Substitutions in a nanobody against a nucleotidyltransferase domain-containing protein

Target sequence: MGTWETIRKIYEKKREEREELRRRMIRKVLKALDRLSENVEFEEAVIFGSIVKPFCFTELSDVDVAFKGLERDKLFYAAAFLSDEIGRDVDVVELESIRFADRITREGLRWRRGSSC

Starting nanobody sequence: DVQLVESGGGSVQAGGSLRLSCAASGKTDNIFAMGWFRQAPGKEREGVAAGFALTGELYYADSVKGRFTVSLDNAENTVYLQMNSLKPEDTALYYCAALVNLLDDPSPLYLRIYWGQGTQVTVSS

Predicted starting complex, target first:
């Protein structure tokens, strides 16, 4: 009962802490996209990857964001801005030029411009 | 993975010049852009200048246009920043950054940003 149960409880607590990290990070990314949109034009942004999958996001995970309508000369600024706001590595993907755009759009979390939240 | 090493920072009087360099090492085959950012005490990090590897396009912040020149040596995976006519307002920690396509195929762009540790530039009046 003692050591095995203690180890299991530690595992379950870490799993719950990671899920809270994931939810908190999603909120950070959405706020960062709101701020980015004040200075940079883009048509669409989709958060995807491990961050949108329950229990798949960890302290070591990158954040993935796909853009539509973001000009290439703004890619550097967008990646840098998001990384600073979020406090971790951000991968930036162009939706226009990729075969898996449908999967990303279907499975990802779409950012909404001018959201009521 | 990509590692970035800056050099060339230091102290100079207003009106002076400094040249920064940053070499990328590791998996550098797919560098899309390299550039410079800076952060002054109490301020947010801001972009300074960047060079795009495939197009050769160069971009500058309005505050440094005409004074700073960025150049990118694709063969050596090295970006330079020539800073002339320096002002006290240019005092900051200068970071090298590289935007790297993680995919070998140039379509799609799947870009990751990498940062150097920063090099201090101090401009005294």
């Amino acid at each position: 009962m003692g050591t095995w149960e203690t180890i299991r409880k530690i595992y379950e607590k870490k799993r719950e802490e990671r899920e809270e990290l994931r939810r908190r990070m999603i909120r950070k990314v959405l706020k960062a996209l709101d701020r980015l949109s004040e200075n940079v034009e883009f048509e669409e942004a989709v958060i995807f990857g491990s961050i949108v999958k329950p229990f798949c996001f960890t302290e070591l995970s990158d954040v993935d964001v796909a853009f539509k309508g973001l000009e290439r000369d703004k890619l550097f600024y967008a990646a840098a801005f998001l990384s600073d706001e979020i406090g971790r590595d951000v991968d930036v993907v162009e939706l226009e030029s990729i075969r898996f755009a449908d999967r990303i759009t279907r499975e990802g979390l779409r950012w909404r411009r001018g959201s009521s939240c | 993975d990509v590692q970035l090493v800056e050099s060339g920072g230091g102290s100079v009087q207003a009106g002076g010049s400094l040249r920064l360099s940053c070499a990328a090492s590791g998996k550098t085959d797919n560098i899309f852009a390299m550039g410079w950012f800076r952060q002054a005490p109490g301020k947010e990090r801001e972009g300074v200048a960047a060079g795009f590897a495939l197009t050769g396009e160069l971009y500058y912040a309005d505050s440094v246009k005409g004074r700073f020149t960025v150049s990118l040596d694709n063969a050596e995976n090295t970006v330079y920043l020539q800073m002339n006519s320096l002002k006290p307002e240019d005092t900051a920690l200068y970071y090298c950054a590289a935007l790297v396509n993680l995919l070998d195929d140039p379509s799609p762009l799947y870009l990751r940003i990498y940062w150097g540790q920063g090099t201090q530039v101090t401009v005294s009046s």

The site on this nucleotidyltransferase domain-containing protein included a helical face running from Arg72 to Glu85, a strand from Val90 to Glu94, and the nearby stretch from Ser97 to Phe100. Numbering is sequential along each chain, without an antibody scheme. All structures and effects described here came from computational models, and none was checked by experiment.

Each design was compared with the reference, the best design up to that point. Substitutions were always in the nanobody, and the residues they contacted belong to the target. The starting nanobody could not be placed reliably on the target, so its contacts were unknown.

The first design changed alanine 97 to glutamate, leucine 109 to asparagine and tyrosine 110 to glycine, all in CDR3. The predicted effect was negative. Hydrophobic surface was lost, but the placement remained uncertain and no contact could explain the result.

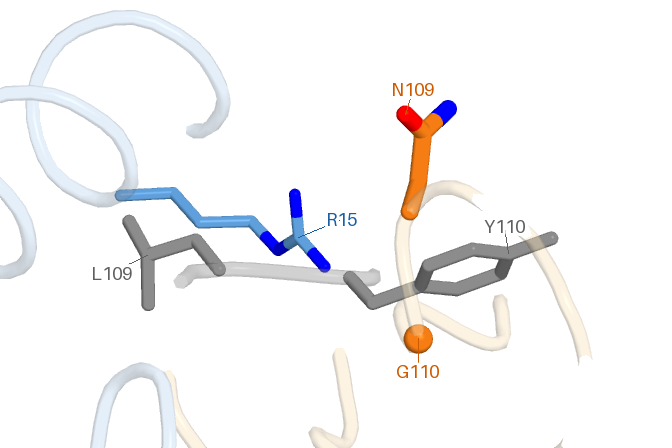
Tyrosine 110 to glycine and leucine 109 to asparagine near target Arg15, with the old binder laid onto the new pose, old side chains gray, new ones orange and target residues blue. Only one of the repeated predictions is pictured each time, with dashes for its possible hydrogen bonds; the text follows the consensus of the predictions, so the two can differ.

The second design changed serine 107 to glutamate, leucine 109 to histidine and leucine 111 to valine, also in CDR3. Together they had a negative predicted effect, and the model again found no dependable orientation.

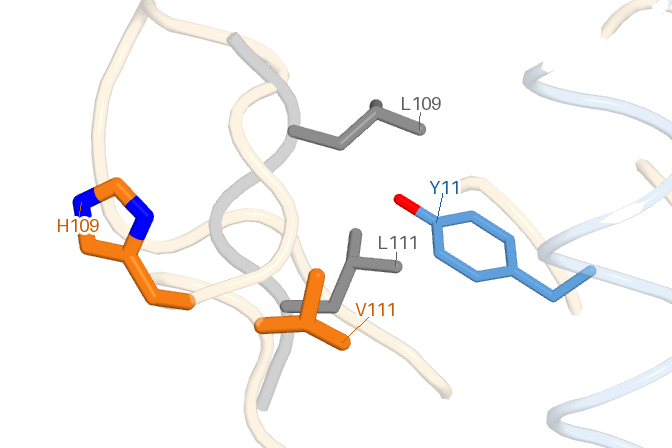
Leucine 109 to histidine and leucine 111 to valine, overlaid near target Tyr11.

The third design combined phenylalanine 32 to leucine and glycine 35 to methionine in CDR1 with isoleucine 113 to glutamine in CDR3. Its predicted effect was negative. With the complex unresolved, the individual contributions could not be judged.

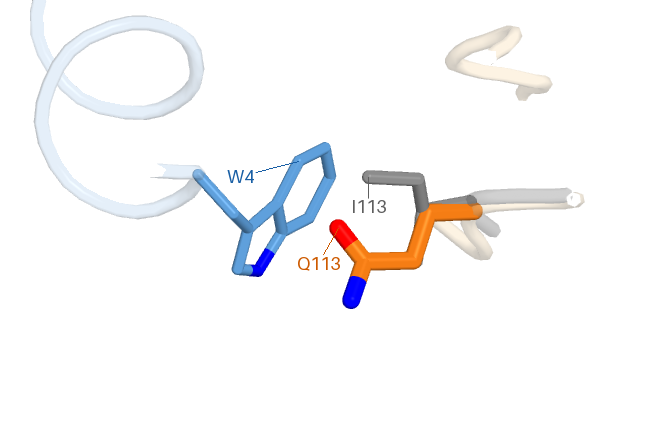
Isoleucine 113 to glutamine, overlaid near target Trp4.

In the fourth design, the substitutions were glycine 35 to tryptophan, proline 108 to tyrosine and leucine 109 to valine. A negative effect was predicted, and the added aromatic bulk brought no settled interface.

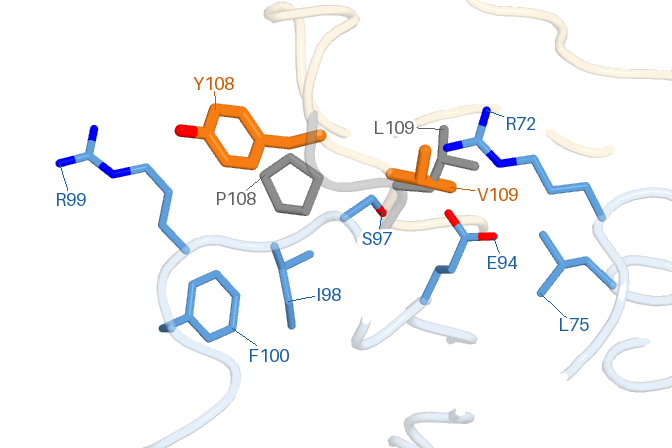
Leucine 109 to valine and proline 108 to tyrosine, with target Arg72, Glu94 and Ser97 to Phe100.

The fifth design changed alanine 33 to proline in CDR1, along with tyrosine 110 to threonine and leucine 111 to isoleucine. The predicted effect was negative. All the new residues restrict backbone shape, but without a trustworthy complex it was unclear whether that mattered.

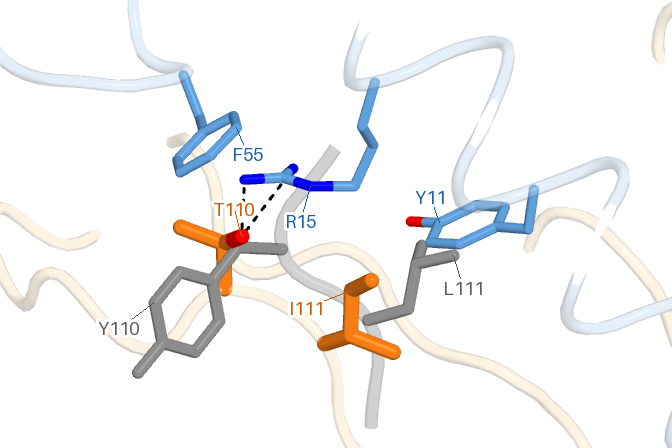
Tyrosine 110 to threonine and leucine 111 to isoleucine, overlaid near target Tyr11, Arg15 and Phe55.

The sixth design made a single substitution, leucine 109 to tyrosine. The larger, aromatic side chain had a negative predicted effect and left the nanobody's position in doubt.

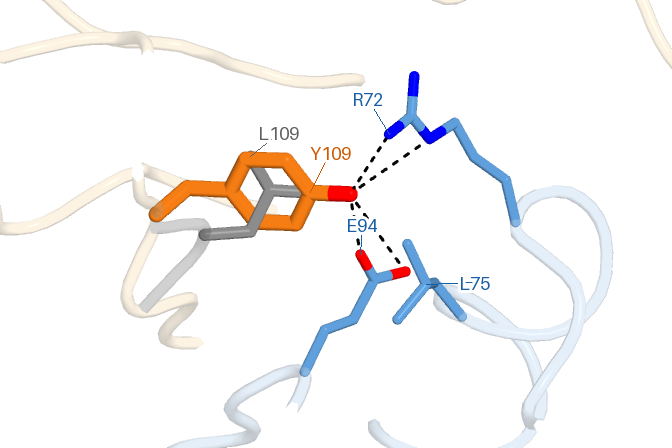
Leucine 109 to tyrosine, with target Arg72, Leu75 and Glu94.

The seventh design changed leucine 109 to lysine, introducing a flexible, charged side chain. Here too the predicted effect was negative, with no reliable contacts to account for it.

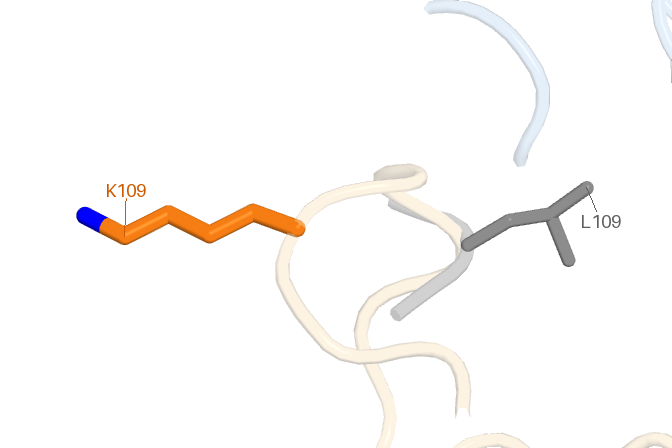
Leucine 109 to lysine in an overlay, with no target residue close enough to draw.

The eighth design changed leucine 99 to methionine in CDR3, keeping hydrophobic character while removing the branch. The predicted effect came out negative, and the orientation stayed undetermined.

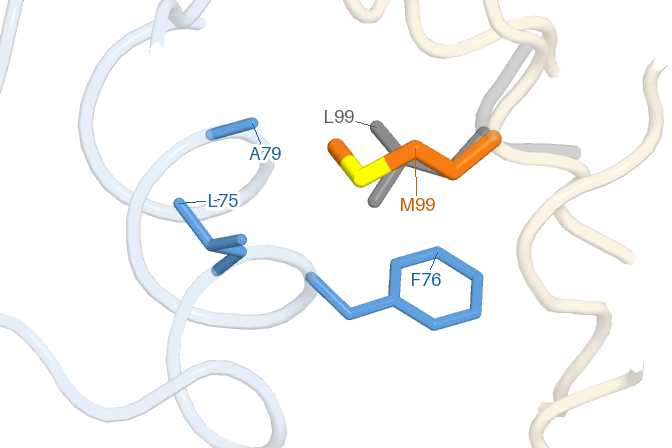
Leucine 99 to methionine, with target Leu75, Phe76 and Ala79.

The ninth design changed valine 100 to isoleucine, lengthening a CDR3 side chain by one carbon. The predicted effect was positive, and this became the reference. The nanobody now had a definite placement, with CDR3 against the target's strand and helical face. Ile100 itself made no consistent target contact, so it may have acted indirectly by supporting the loop's shape.

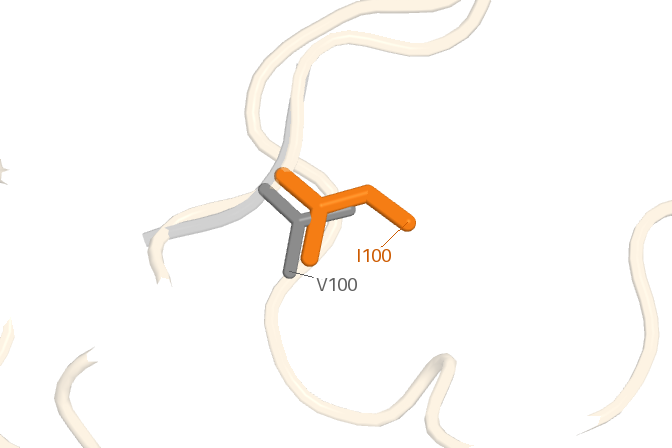
Valine 100 to isoleucine, with no target residue close enough to draw.

The tenth design changed alanine 33 to valine, where the alanine had rested against Phe76. The predicted effect was strongly negative, and the placement became unreliable again. The space beside the target's aromatic ring may have suited a methyl group better than a branched side chain.

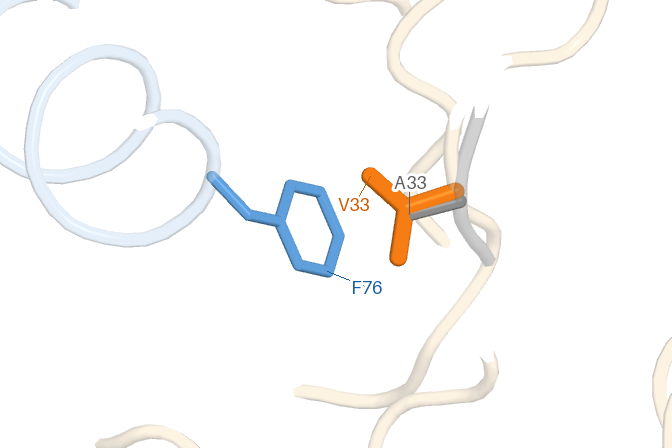
Alanine 33 to valine, with target Phe76.

The eleventh design changed leucine 109 to histidine. The leucine had lain against Arg72 and Glu94, and its backbone had hydrogen-bonded to that of Glu94. A large negative effect was predicted, and no dependable complex remained. Leucine probably fitted the nonpolar stems of these charged residues particularly well, consistent with the earlier results for tyrosine and lysine.

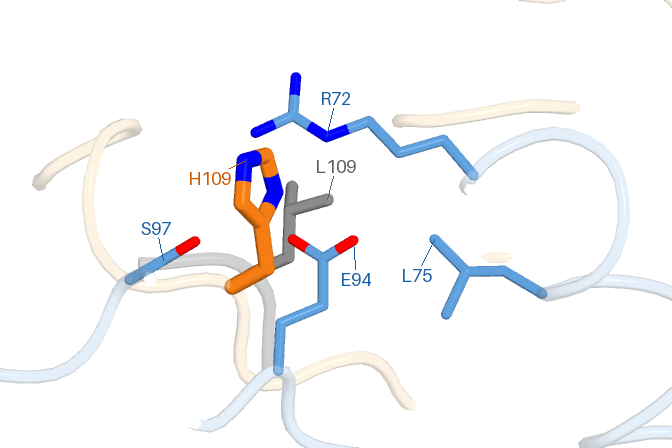
Leucine 109 to histidine, with target Arg72, Leu75, Glu94 and Ser97.

The twelfth design changed proline 108 to aspartate, at a CDR3 position that had touched Ser97 and Ile98. The predicted effect was strongly positive, making this the reference, with Ile100 retained. Asp108 contacted Ile98 and Arg99, forming a salt bridge with the arginine and a hydrogen bond to its backbone. Elsewhere in the nanobody, the Ser107 backbone gained a hydrogen bond to Ser97, Tyr110 met target Phe100 and Leu111 met Val92, while Trp115 lost its hydrogen bond to Ser83. The new polar contacts probably helped, and removing proline's constraint may have let the loop settle.

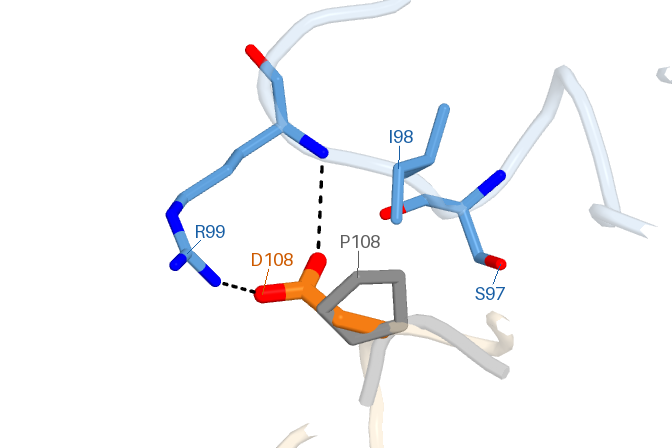
Proline 108 to aspartate, with target Ser97, Ile98 and Arg99.

The thirteenth design changed phenylalanine 32, tyrosine 59 and isoleucine 113 each to valine. Phe32 had touched Leu75, Ile113 had covered Phe76, Ala79 and Ala80, and Tyr59 in CDR2 had lacked a regular partner. The predicted effect was strongly negative, and the model could no longer position the nanobody reliably. Shorter side chains may have left the helix poorly covered, though no single substitution could be blamed.

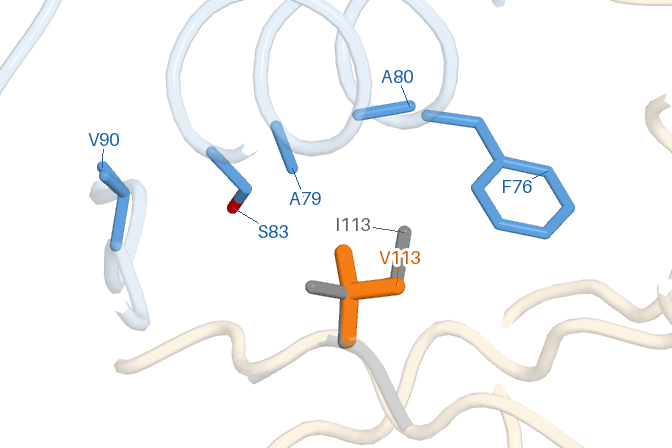
Isoleucine 113 to valine, laid onto the reference pose near target Phe76, Ala79 and Ala80.

The fourteenth design combined phenylalanine 32 to arginine, aspartate 108 to serine and arginine 112 to lysine. Phe32 had contacted Leu75, Asp108 had engaged Ile98 and Arg99, and Arg112 had formed salt bridges with Asp62 and Asp91. The set had a large negative predicted effect and left no credible placement. A charge beside Leu75 could have been costly, as could losing arginine's broad guanidinium group, but the causes were not separated.

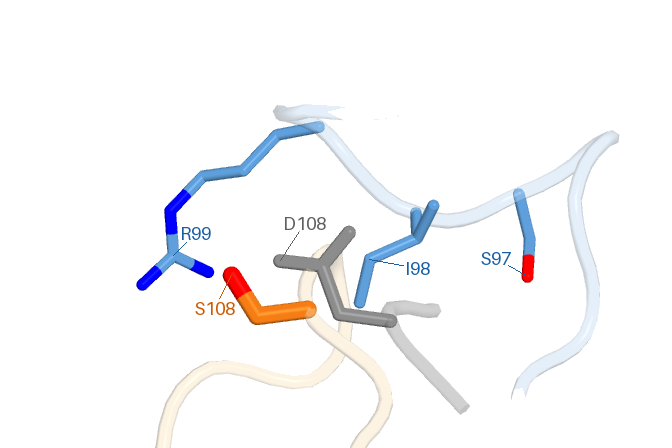
Aspartate 108 to serine, laid onto the reference pose near target Ser97, Ile98 and Arg99.

The fifteenth design changed alanine 33 to valine again, now alongside Asp108, with the alanine still against Phe76. The predicted effect was negative, though less so than before. The complex held and Val33 touched Phe76, but the nanobody's Ile113 lost contact with that ring while its Leu99 reached Val92. The extra bulk appeared to disturb the surrounding fit.

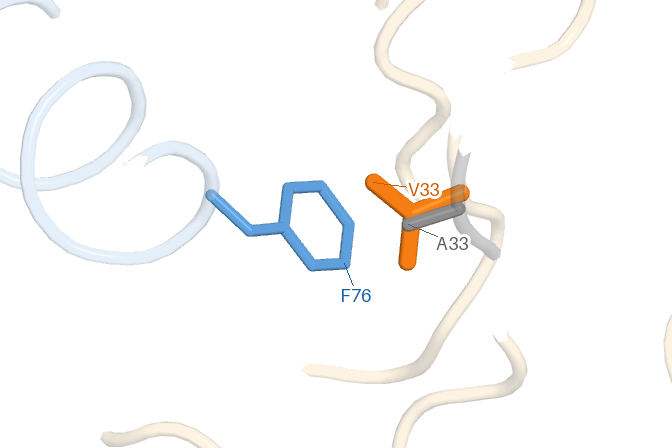
Alanine 33 to valine in the Asp108 background, with target Phe76.

The sixteenth design changed leucine 111 to serine. The leucine had nestled against Leu75 and Val92, with a backbone-to-backbone hydrogen bond to Val92. Its replacement had a strongly negative predicted effect. Ser111 kept the hydrogen bond but lost the packing, while the nanobody's Phe32 shifted from Leu75 to Arg72 and its Leu109 picked up Leu75. Backbone pairing apparently could not compensate for the missing hydrophobic side chain.

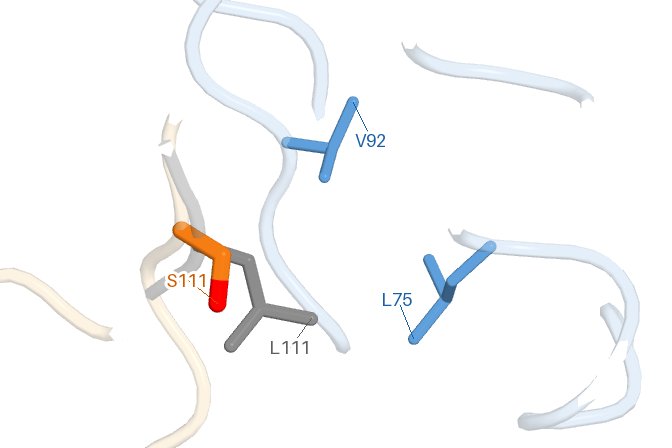
Leucine 111 to serine, with target Leu75 and Val92.

The seventeenth design changed alanine 33 to glutamine, leucine 99 to lysine and leucine 102 to tryptophan. Ala33 had contacted Phe76, Leu99 had contacted Leu75 and Phe76, and Leu102 in CDR3 had only grazed Asp91. The predicted effect was strongly negative, and the orientation became uncertain. Polar and charged groups probably suited the hydrophobic patch poorly, although the tryptophan may also have contributed.

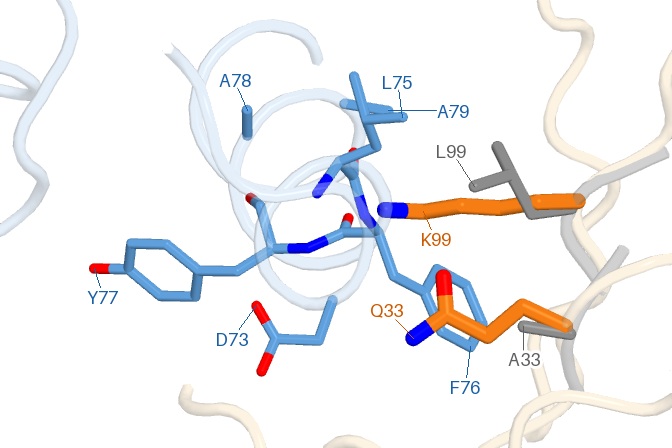
Leucine 99 to lysine and alanine 33 to glutamine, laid onto the reference pose near target Asp73, Leu75 and Phe76.

The eighteenth design changed leucine 58 to threonine, aspartate 108 to serine and isoleucine 113 to leucine. Leu58 in CDR2 had made no lasting contact, Asp108 had engaged Ile98 and Arg99, and Ile113 had covered Phe76, Ala79 and Ala80. The predicted effect was positive, and all three were kept. Thr58 likewise had no steady partner, and Leu113 preserved the helical contacts. Ser108 hydrogen-bonded to the backbone of Ser97, while the nanobody's Ser107 lost its bond to that residue. The contacts did not clearly explain the gain, but they suggested that the Arg99 salt bridge was dispensable.

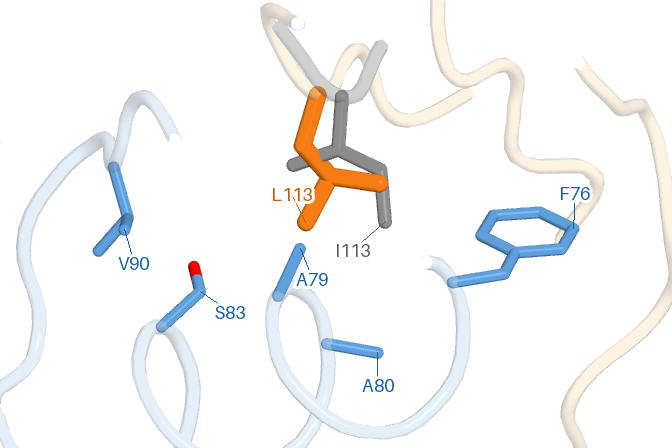
Isoleucine 113 to leucine, with target Phe76, Ala79, Ala80, Ser83 and Val90.

This design was the best overall, with a confidently modelled interface and a strongly positive predicted effect relative to the start. It carried leucine 58 to threonine, valine 100 to isoleucine, proline 108 to serine and isoleucine 113 to leucine.

Final nanobody sequence: DVQLVESGGGSVQAGGSLRLSCAASGKTDNIFAMGWFRQAPGKEREGVAAGFALTGETYYADSVKGRFTVSLDNAENTVYLQMNSLKPEDTALYYCAALINLLDDPSSLYLRLYWGQGTQVTVSS

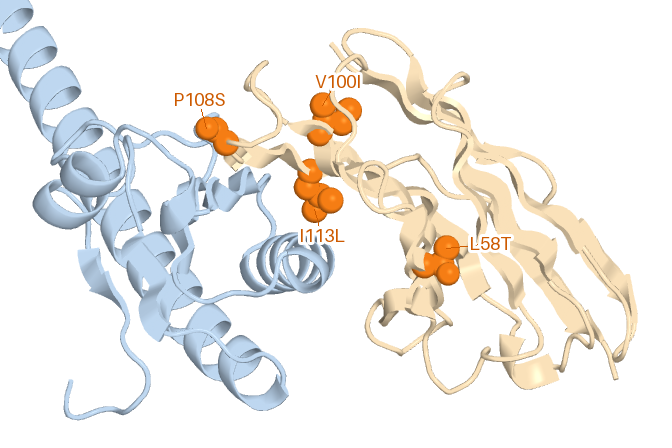
The whole final complex, with the target pale blue, the nanobody pale orange and side chains that differ from the start as orange spheres.

The predictions favored close hydrophobic cover for the target's Leu75, Phe76, Ala79 and Ala80. The nanobody supplied it with Phe32, Leu99 and leucine or isoleucine at 113, together with a small alanine at 33. Its Phe37, Ala50, Phe52 and Ala97 also surrounded Phe76, and its Trp115 contacted Ala80. Along the strand, the models favored leucines at nanobody positions 109 and 111, combining side-chain packing with backbone pairing to Glu94 and Val92. They also preferred isoleucine to valine at 100, and a small polar residue to proline at 108.

Polar partners bordered this core, although their individual value was not isolated. The nanobody's Tyr110 lay against target Phe48, Asp91, Val93 and Phe100 and hydrogen-bonded to Asp64. Its Arg112 paired with Asp62 and Asp91, its Tyr59 with Asp73, and its Arg45 with Asp84, while its Glu44 remained near the like-charged Glu85. The predictions argued against enlarging position 33, replacing Leu109, exchanging Leu111 for a small polar residue and, less certainly, bringing charge onto the patch around the target's Leu75 and Phe76.